The target is a bacterial homocysteine S-methyltransferase, or possibly one domain of it. Its binding site combines a helical face, carrying both hydrophobic and polar side chains, with an adjoining pocket lined by strands and loops.

The target sequence is: MIQSAETVKVSLNTIKETLLSKSSNNVSKGKIIVATVKGDIHDIGKNIVKIMLENYGYEVIDLGKDVPIEEVVEVAKKRNIKLVGLSALMTTTVQSMKDTIQALRDNEINAKVFVGGAVLTEEYAEEMGADYYSKDAKSAVEIAKLNF

The starting design, a 75-residue minibinder, is: MPSLYEEMEDAARRAVRAARNGDVEELKEIVNAAFDEVGERVDFGSEDTEEYARVERLMEAMQSLYRRFLERLSQ

Structure prediction before any mutation:
């Protein structure tokens, strides 16, 4: 009974053809940056959020993990991004999250920012200047719906 | 109680059957329901666990299956 190796993987080896089934007319509902902040390497929750957002029709620009603050700003400006998601899982990297939000504001990037991380509370997210706190991956999708 | 991965594995099996049967609406429903369940149980900033890594991989596979199937039908 060898279910996992064949049932799932064999039928799904066409990854390259994910190019878009924009067979429907309304292509991208909007562009969203997701990133794990500088100094932090946790990214599975972020990747799950990315897949969910993509399933609902959003274009996700995933910067990865340990993302330099300057890169978030540069990509947000270059791609005219309206929504940025930041993840931090350690108390020592929450400062990087705050600094990233401040840098977006200092550079007049008009993106809304949502944040997630086990060490955060909604109150602290507001204090650091985030626009939304994402308790779970489903709430990230609801946040996207509010902004597009 | 089945783990999140076990629930996703069951959904993936059902998705493969729907695709083989050419039932695009059932495939869409399976994918959407499975992803919603994950979204209620996994945080944006969740710890990296082996279970969540396996769940992520199944989600990628189901996403790819669904997109591939849609592309075939629209051609």
């Amino acid at each position: 009974m060898i279910q996992s190796a064949e049932t799932v993987k064999v039928s799904l080896n066409t990854i390259k053809e994910t190019l878009l089934s924009k067979s429907s007319n309304n292509v991208s509902k909007g562009k969203i940056i997701v990133a794990t902040v500088k100094g932090d390497i946790h990214d599975i929750g972020k990747n799950i959020v990315k897949i969910m957002l993509e399933n609902y029709g959003y274009e996700v620009i995933d910067l990865g993990k340990d993302v330099p603050i300057e890169e978030v700003v540069e990509v947000a400006k270059k791609r005219n991004i309206k929504l940025v998601g930041l993840s931090a899982l350690m108390t020592t990297t929450v400062q990087s999250m705050k600094d990233t939000i401040q840098a977006l504001r200092d550079n007049e990037i008009n993106a809304k920012v949502f944040v997630g991380g086990a060490v955060l509370t909604e109150e602290y997210a507001e204090e650091m200047g985030a626009d939304y706190y994402s308790k779970d991956a489903k709430s990230a999708v609801e946040i996207a719906k509010l902004n597009f | 109680m089945p783990s999140l991965y076990e629930e996703m594995e069951d959904a993936a099996r059902r998705a493969v059957r729907a695709a083989r049967n050419g039932d695009v609406e059932e495939l869409k429903e399976i994918v959407n329901a499975a992803f919603d369940e994950v979204g209620e149980r996994v945080d944006f900033g969740s710890e990296d666990t082996e279970e969540y890594a396996r769940v992520e991989r199944l989600m990628e596979a189901m996403q790819s299956l669904y997109r591939r199937f849609l592309e075939r039908l629209s051609q």

Every verdict on binding, like every structure, comes from computation rather than measurement. Each round makes replacements in the reference, meaning the best design so far.

## Round 1

Is there any binding penalty from E9D/V42I/L65T? The binder's loop residue V42 rests on target I48 and shares a backbone hydrogen bond with A137. Binder L65 meets target L12, while E9 has no steady contact.

Yes, a penalty is predicted, and the starting design stays the reference. I42 keeps I48 but loses the bond, T65 leaves L12, and the pose shifts, altering the contacts of binder F44. Any of these changes could contribute.

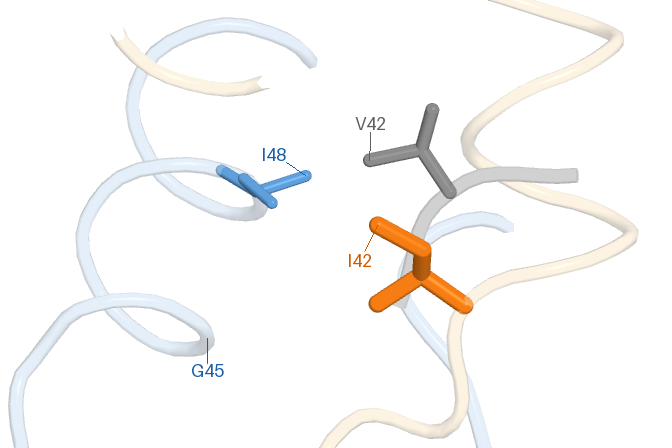
V42I beside target G45 and I48, with the old side chain gray, the new one orange and target residues blue. Each close-up shows one of several predicted models, with close polar atoms joined by dashes; the description keeps to bonds found in a majority of the models.

## Round 2

Does G39A/M62D/L70W make the binder stick better? Binder G39, in helix 2, bonds backbone to backbone with target A137 and K138. In helix 3, M62 grazes target L12 and L70 has no lasting contact.

No, predicted binding is far worse, and the variant is dropped. It cannot be placed reliably on the target. A methyl group at 39 might obstruct the close backbone approach, or the other replacements might disturb the fold.

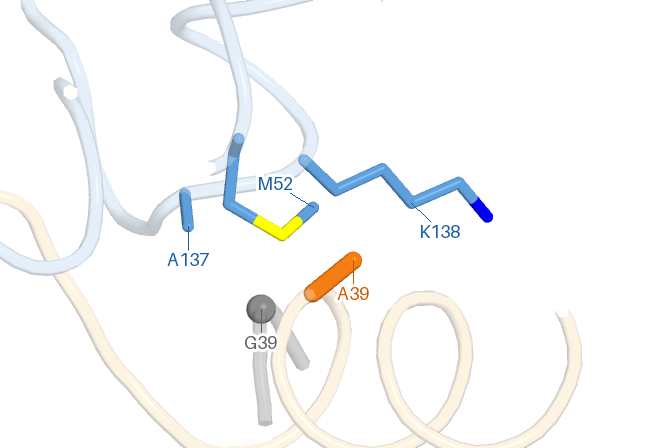
G39A with target M52, A137 and K138.

## Round 3

Is A53M/M62R positive, negative or null for affinity? Both positions lie in binder helix 3, where A53 brushes target I44 and M62 brushes L12.

Strongly negative, the prediction says, so the reference stands. Again no dependable pose emerges. Both variants that put a charge at 62 fare badly, hinting that methionine supports the binder's packing, but neither tests it alone.

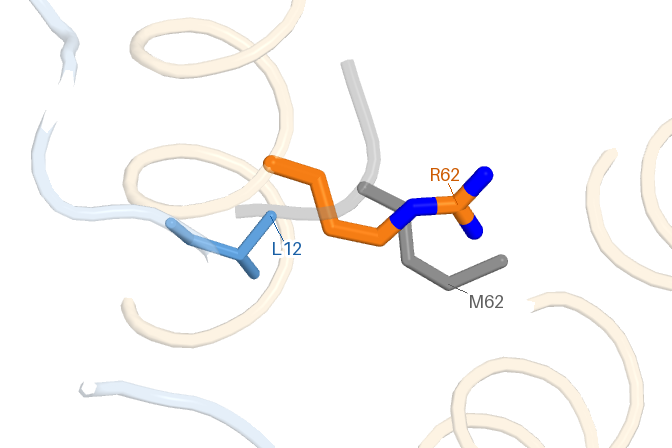
M62R near target L12, with the variant laid onto the earlier pose.

## Round 4

Does D43P/Y66K cost any binding? Binder D43, in the loop, lightly touches target G45 and K135 through A137. Binder Y66, in helix 3, has no steady partner.

No, it brings a predicted bonus and becomes the reference. K66 hydrogen-bonds to target N55. The pose shifts, and binder F44 gains backbone bonds to target G117 and K135 while losing that to K46; binder V42 loses its bond to A137. Proline may stiffen the loop helpfully while lysine adds a polar anchor, though their contributions cannot be separated.

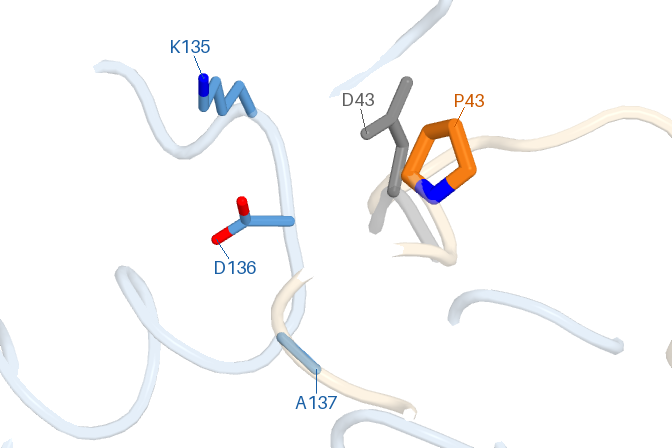
D43P with target K135, D136 and A137.

## Round 5

Would F35M/A53V tighten binding? Binder F35, in helix 2, lies against target I51, M52 and N55, while A53 just reaches I44.

No, modelled binding is worse, and neither replacement is kept. M35 holds I51 and M52 but loses N55, and binder G45 loses its backbone bond to target A118. V53 now packs against I44, apparently too little to offset exchanging a broad ring for a flexible chain.

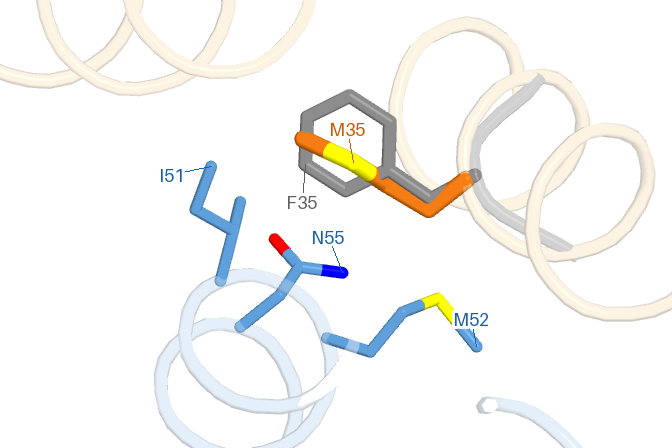
F35M with target I51, M52 and N55, the old binder laid onto the new pose.

## Round 6

How does F35Y/A53G rate for affinity? These replacements again concern the binder's ring on target I51, M52 and N55 and its alanine near I44.

Negative, by the prediction, so the reference holds. Y35 keeps the same partners, but binder V38 leaves target I48 and F44 loses K135 and D136, although V42 regains its bond to A137. The added hydroxyl may alter the seating, or glycine may loosen helix 3.

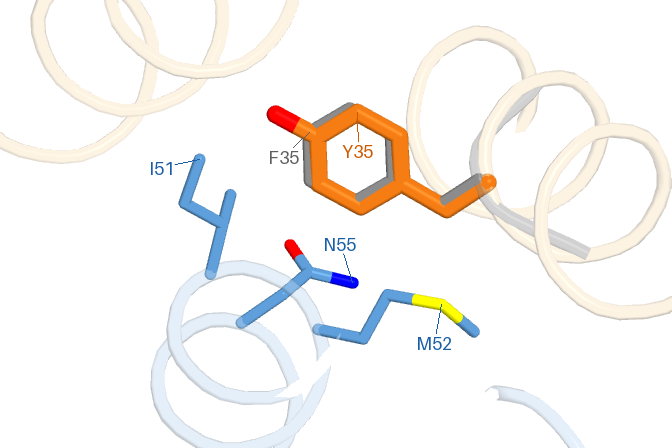
F35Y with target I51, M52 and N55, the old binder laid onto the new pose.

## Round 7

Any binding penalty from E56Y/Q63F? In binder helix 3, E56 hydrogen-bonds to target N47 and leans on N47 and I48, while Q63 hydrogen-bonds to E54.

None is predicted, and no bonus either, so the reference is unchanged. The new tyrosine contacts target N47, I48 and I51 and bonds to K50, and F63 covers I51, E54 and N55. These gains may simply balance the lost hydrogen bonds.

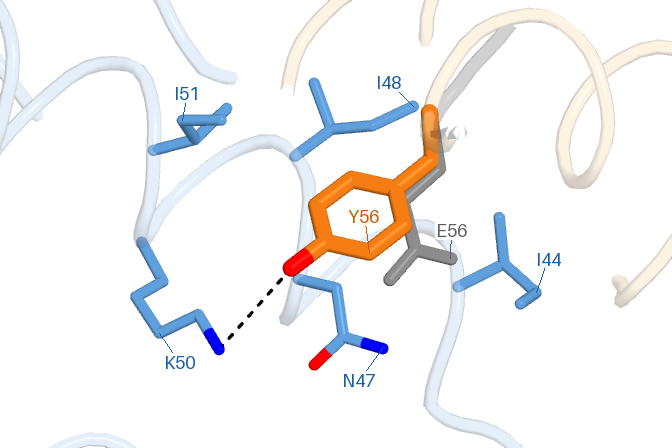
E56Y with target N47, I48, K50 and I51, the old binder laid onto the new pose.

## Round 8

Does F35A/E47Y help the binder hold on? Binder F35 covers target I51, M52 and N55, and loop residue E47 touches target L89.

No, computed binding is much worse, and the variant is set aside. A35 scarcely reaches M52 and N55, and binder M59 loses target I48. Y47 keeps L89 and adds A118. Removing the large ring at 35 is the likelier cause.

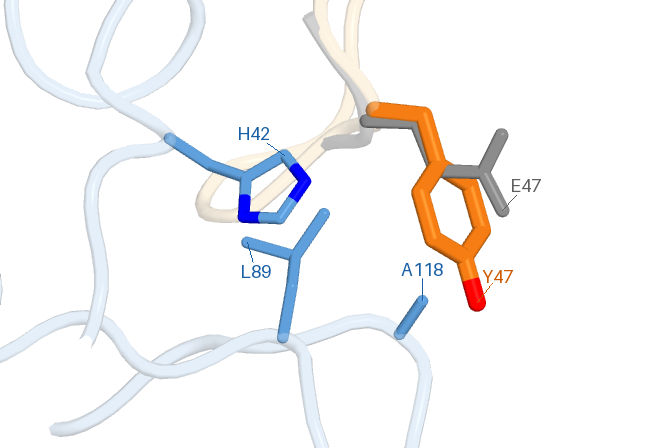
E47Y with target H42, L89 and A118, the old binder laid onto the new pose.

## Round 9

Is E56N/Q63L positive, negative or null? Binder E56 bonds to target N47 and touches I48, and binder Q63 bonds to target E54.

Null for predicted affinity, so the reference remains. N56 retains only I48, and L63 lies against E54 and N55. The original hydrogen bonds again disappear without a net cost, suggesting that they are replaceable.

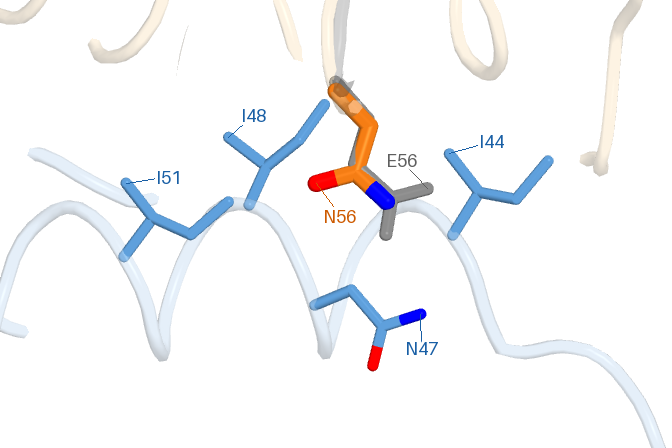
E56N with target I44, N47, I48 and I51.

## Round 10

Does D48N/Q63L carry a binding penalty? The binder's loop residue D48 touches target H42 and I44 and bonds to the backbone of D43 and I44, close to the negative charge of target D43. Binder Q63 bonds to target E54.

No, binding is predicted to improve, and this becomes the reference. N48 keeps those contacts and adds a bond to the backbone of target I41, while L63 settles on I51 and N55. A neutral amide plausibly relieves repulsion and can donate a hydrogen bond, though the leucine may help too.

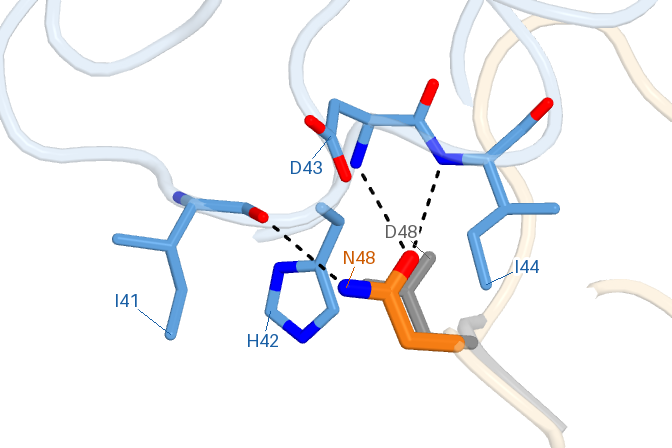
D48N with target I41, H42, D43 and I44.

## Round 11

Will the binder stick better with F35L/K66R? Its F35 spans target I51, M52 and N55, and its K66 hydrogen-bonds to N55.

No, binding is expected to be far worse, and both are discarded. R66 still bonds to N55, but L35 loses I51 and M52, and binder N32 loses its bond to N55. Leucine probably cannot span this patch as the ring does.

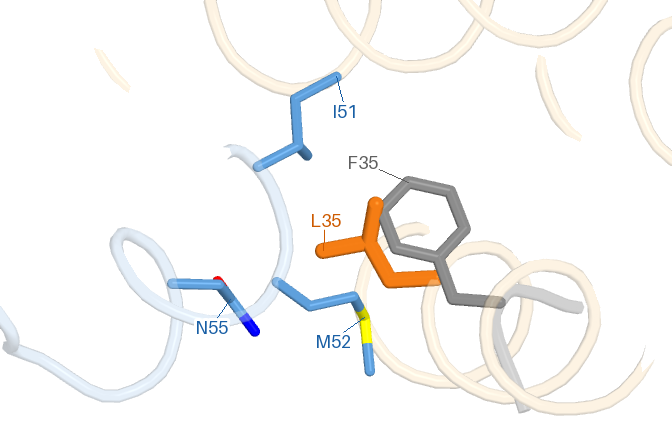
F35L with target I51, M52 and N55.

## Round 12

How should V31I/E40R/Y52L be rated for affinity? In binder helix 2, V31 grazes target N55 and E40 forms a salt bridge with K138. In helix 3, Y52 skims target I44 and I48.

Positive, as computed, and all three enter the reference. I31 and L52 remain peripheral. R40 still leans on K138, now with like charges close together, and binder F44 loses its backbone bond to target K135. The contacts do not explain the gain.

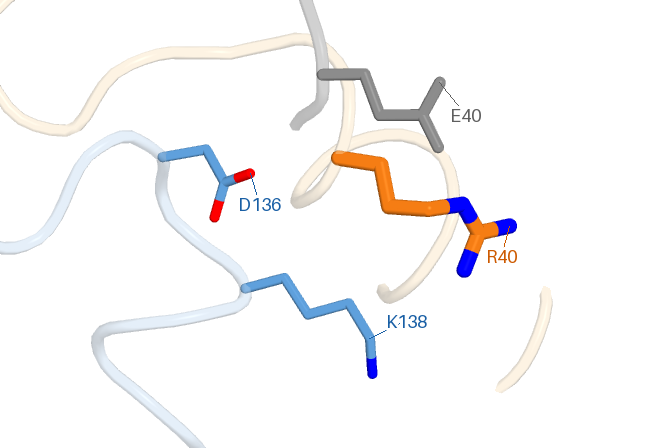
E40R with target D136 and K138.

## Round 13

Is there a price in binding for V24I/N48P/L70F? Binder N48 bonds to the backbone of target I41, D43 and I44 and rests on H42 and I44. Binder V24 and L70 have no steady target contact.

Yes, a large predicted penalty, so the reference stays. P48 only brushes H42 and I44, while I24 and F70 remain off the interface. Proline cannot supply the amide's hydrogen bonds, which probably accounts for much of the loss.

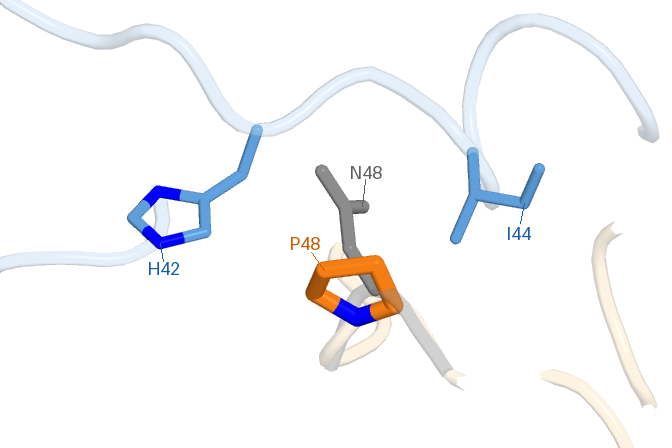
N48P with target H42 and I44, the old binder laid onto the new pose.

## Round 14

Does K28E/S46A/N48D strengthen binding? Binder K28 has no regular partner, S46 skims target H42, G45 and L89, and N48 bonds to the backbone of target I41, D43 and I44.

No, predicted binding weakens, and none is carried forward. E28 and A46 leave their contacts unchanged, but D48 loses the bond to I41. Together with round 10, this suggests that the target loop prefers an amide to an acid.

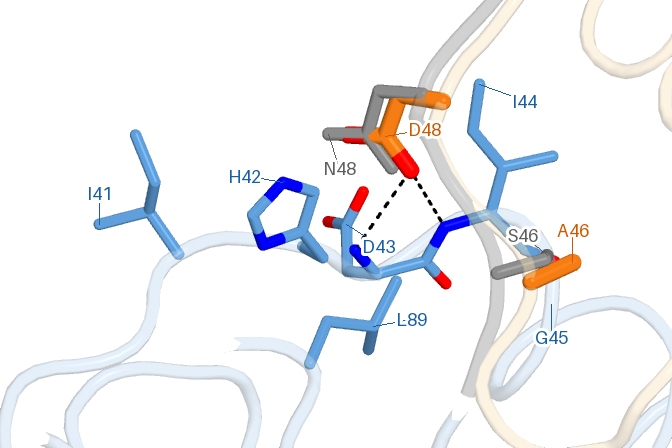
N48D and S46A with target I41 through G45 and L89.

## Round 15

Is L52A/K66E positive, negative or null for affinity? Binder L52 lightly touches target I44 and I48, and K66 bonds to both the backbone and side chain of target N55.

Heavily negative in the prediction, leaving the reference in place. E66 hardly reaches N55 and, unlike lysine, its side chain cannot donate hydrogen bonds. That is a likely cause, although A52, still peripheral, might also weaken the binder's internal packing.

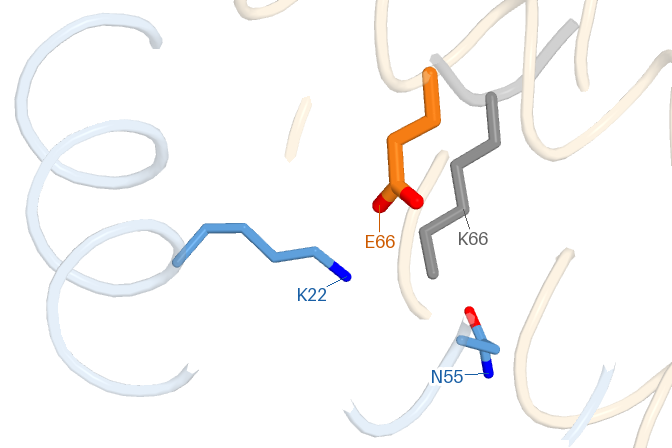
K66E with target K22 and N55.

## Round 16

Any penalty from G45L/S74D? The binder's loop residue G45 shares a backbone bond with target A118, while S74, near the binder's end, has no steady contact.

Yes, a large one is predicted, and the variant is dropped. L45 loses that bond, and neighbouring F44 loses target K46, G85 and L86. D74 stays clear of the target. Glycine's small size and flexibility probably let the loop seat F44 fully.

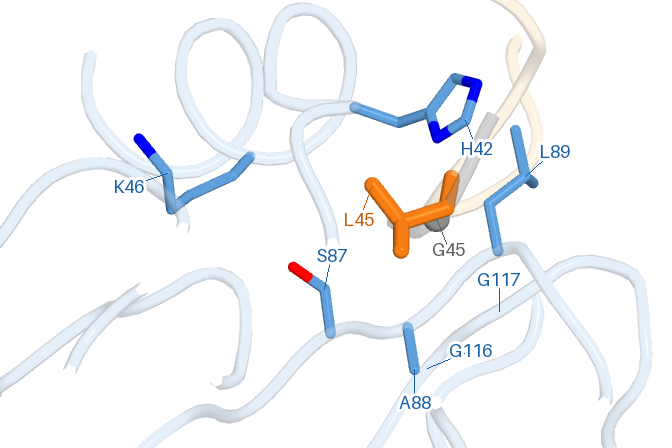
G45L with target H42, K46, S87, A88, L89, G116 and G117.

## Round 17

Does E60I/R67N give a better grip? In binder helix 3, E60 rests on target I51 and R67 just reaches E54.

No, modelled binding stays roughly where it was, and so does the reference. I60 keeps the I51 contact, and N67 has no steady partner. These positions appear tolerant of at least this pair of replacements.

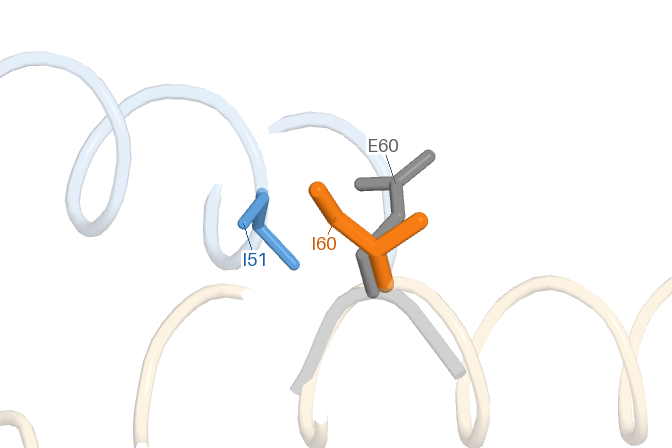
E60I beside target I51.

## Round 18

How does D36V/F44W/M59F rate for affinity? Binder D36 hydrogen-bonds to target Y56, and M59 touches target I48, I51 and M52. Binder F44 sits among target K46, V49, G85 through S87 and F114 through G116.

Strongly negative, as predicted by the modelling, so none is kept. W44 holds the pocket contacts and adds bonds to the backbone of target G116 and K135, but V36 loses Y56 and F59 loses M52. The pose shifts, and binder G39 and V42 lose their bonds to target A137. The bulkier rings may push the binder out of register.

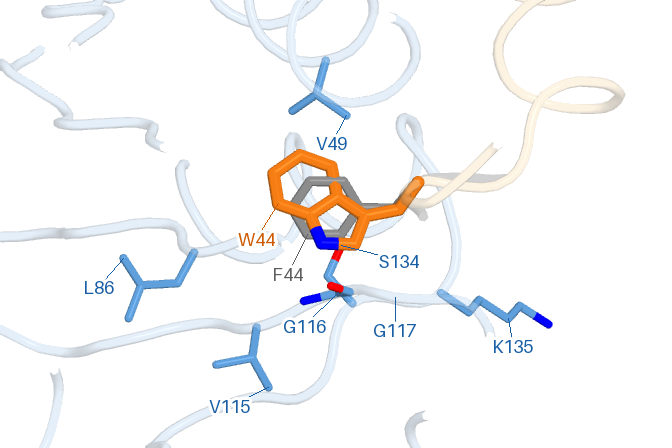
F44W with target V49, L86, V115, G116 and K135, the old binder laid onto the new pose.

## What does this target want from a binder?

The best design is the reference from round 12, predicted to bind far better than the start. It carries V31I/E40R/D43P/D48N/Y52L/Q63L/Y66K.

Its sequence is: MPSLYEEMEDAARRAVRAARNGDVEELKEIINAAFDEVGRRVPFGSENTEELARVERLMEAMLSLKRRFLERLSQ

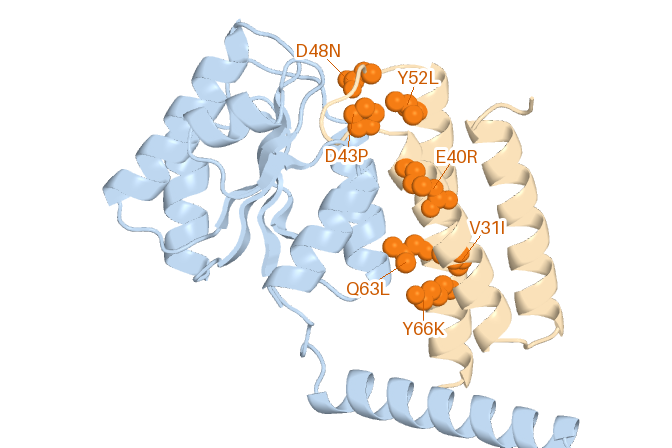
The final complex, with the target pale blue, the binder pale orange and side chains that differ from the start as orange spheres.

The predictions favor a binder loop that places F44 in the pocket, flanked by P43 and G45, with a neutral amide at 48 bonding to the backbone of target I41, D43 and I44. In the best design, binder G39 and V42 also lie close enough to bond to the backbone of target A137.

On the helical face, they favor phenylalanine at binder position 35 over target I51, M52 and N55, with hydrophobic M59 and L63 alongside and a hydrogen-bond donor such as K66 facing N55. Binder positions 56, 60, 63 and 67 seem to allow more variety.

They disfavor variants that replace F35, put an acid or proline at 48 or an acid at 66, add charge at 62, or add bulk at 39, 44 or 45. Because the replacements always come in groups, each of these preferences remains an inference.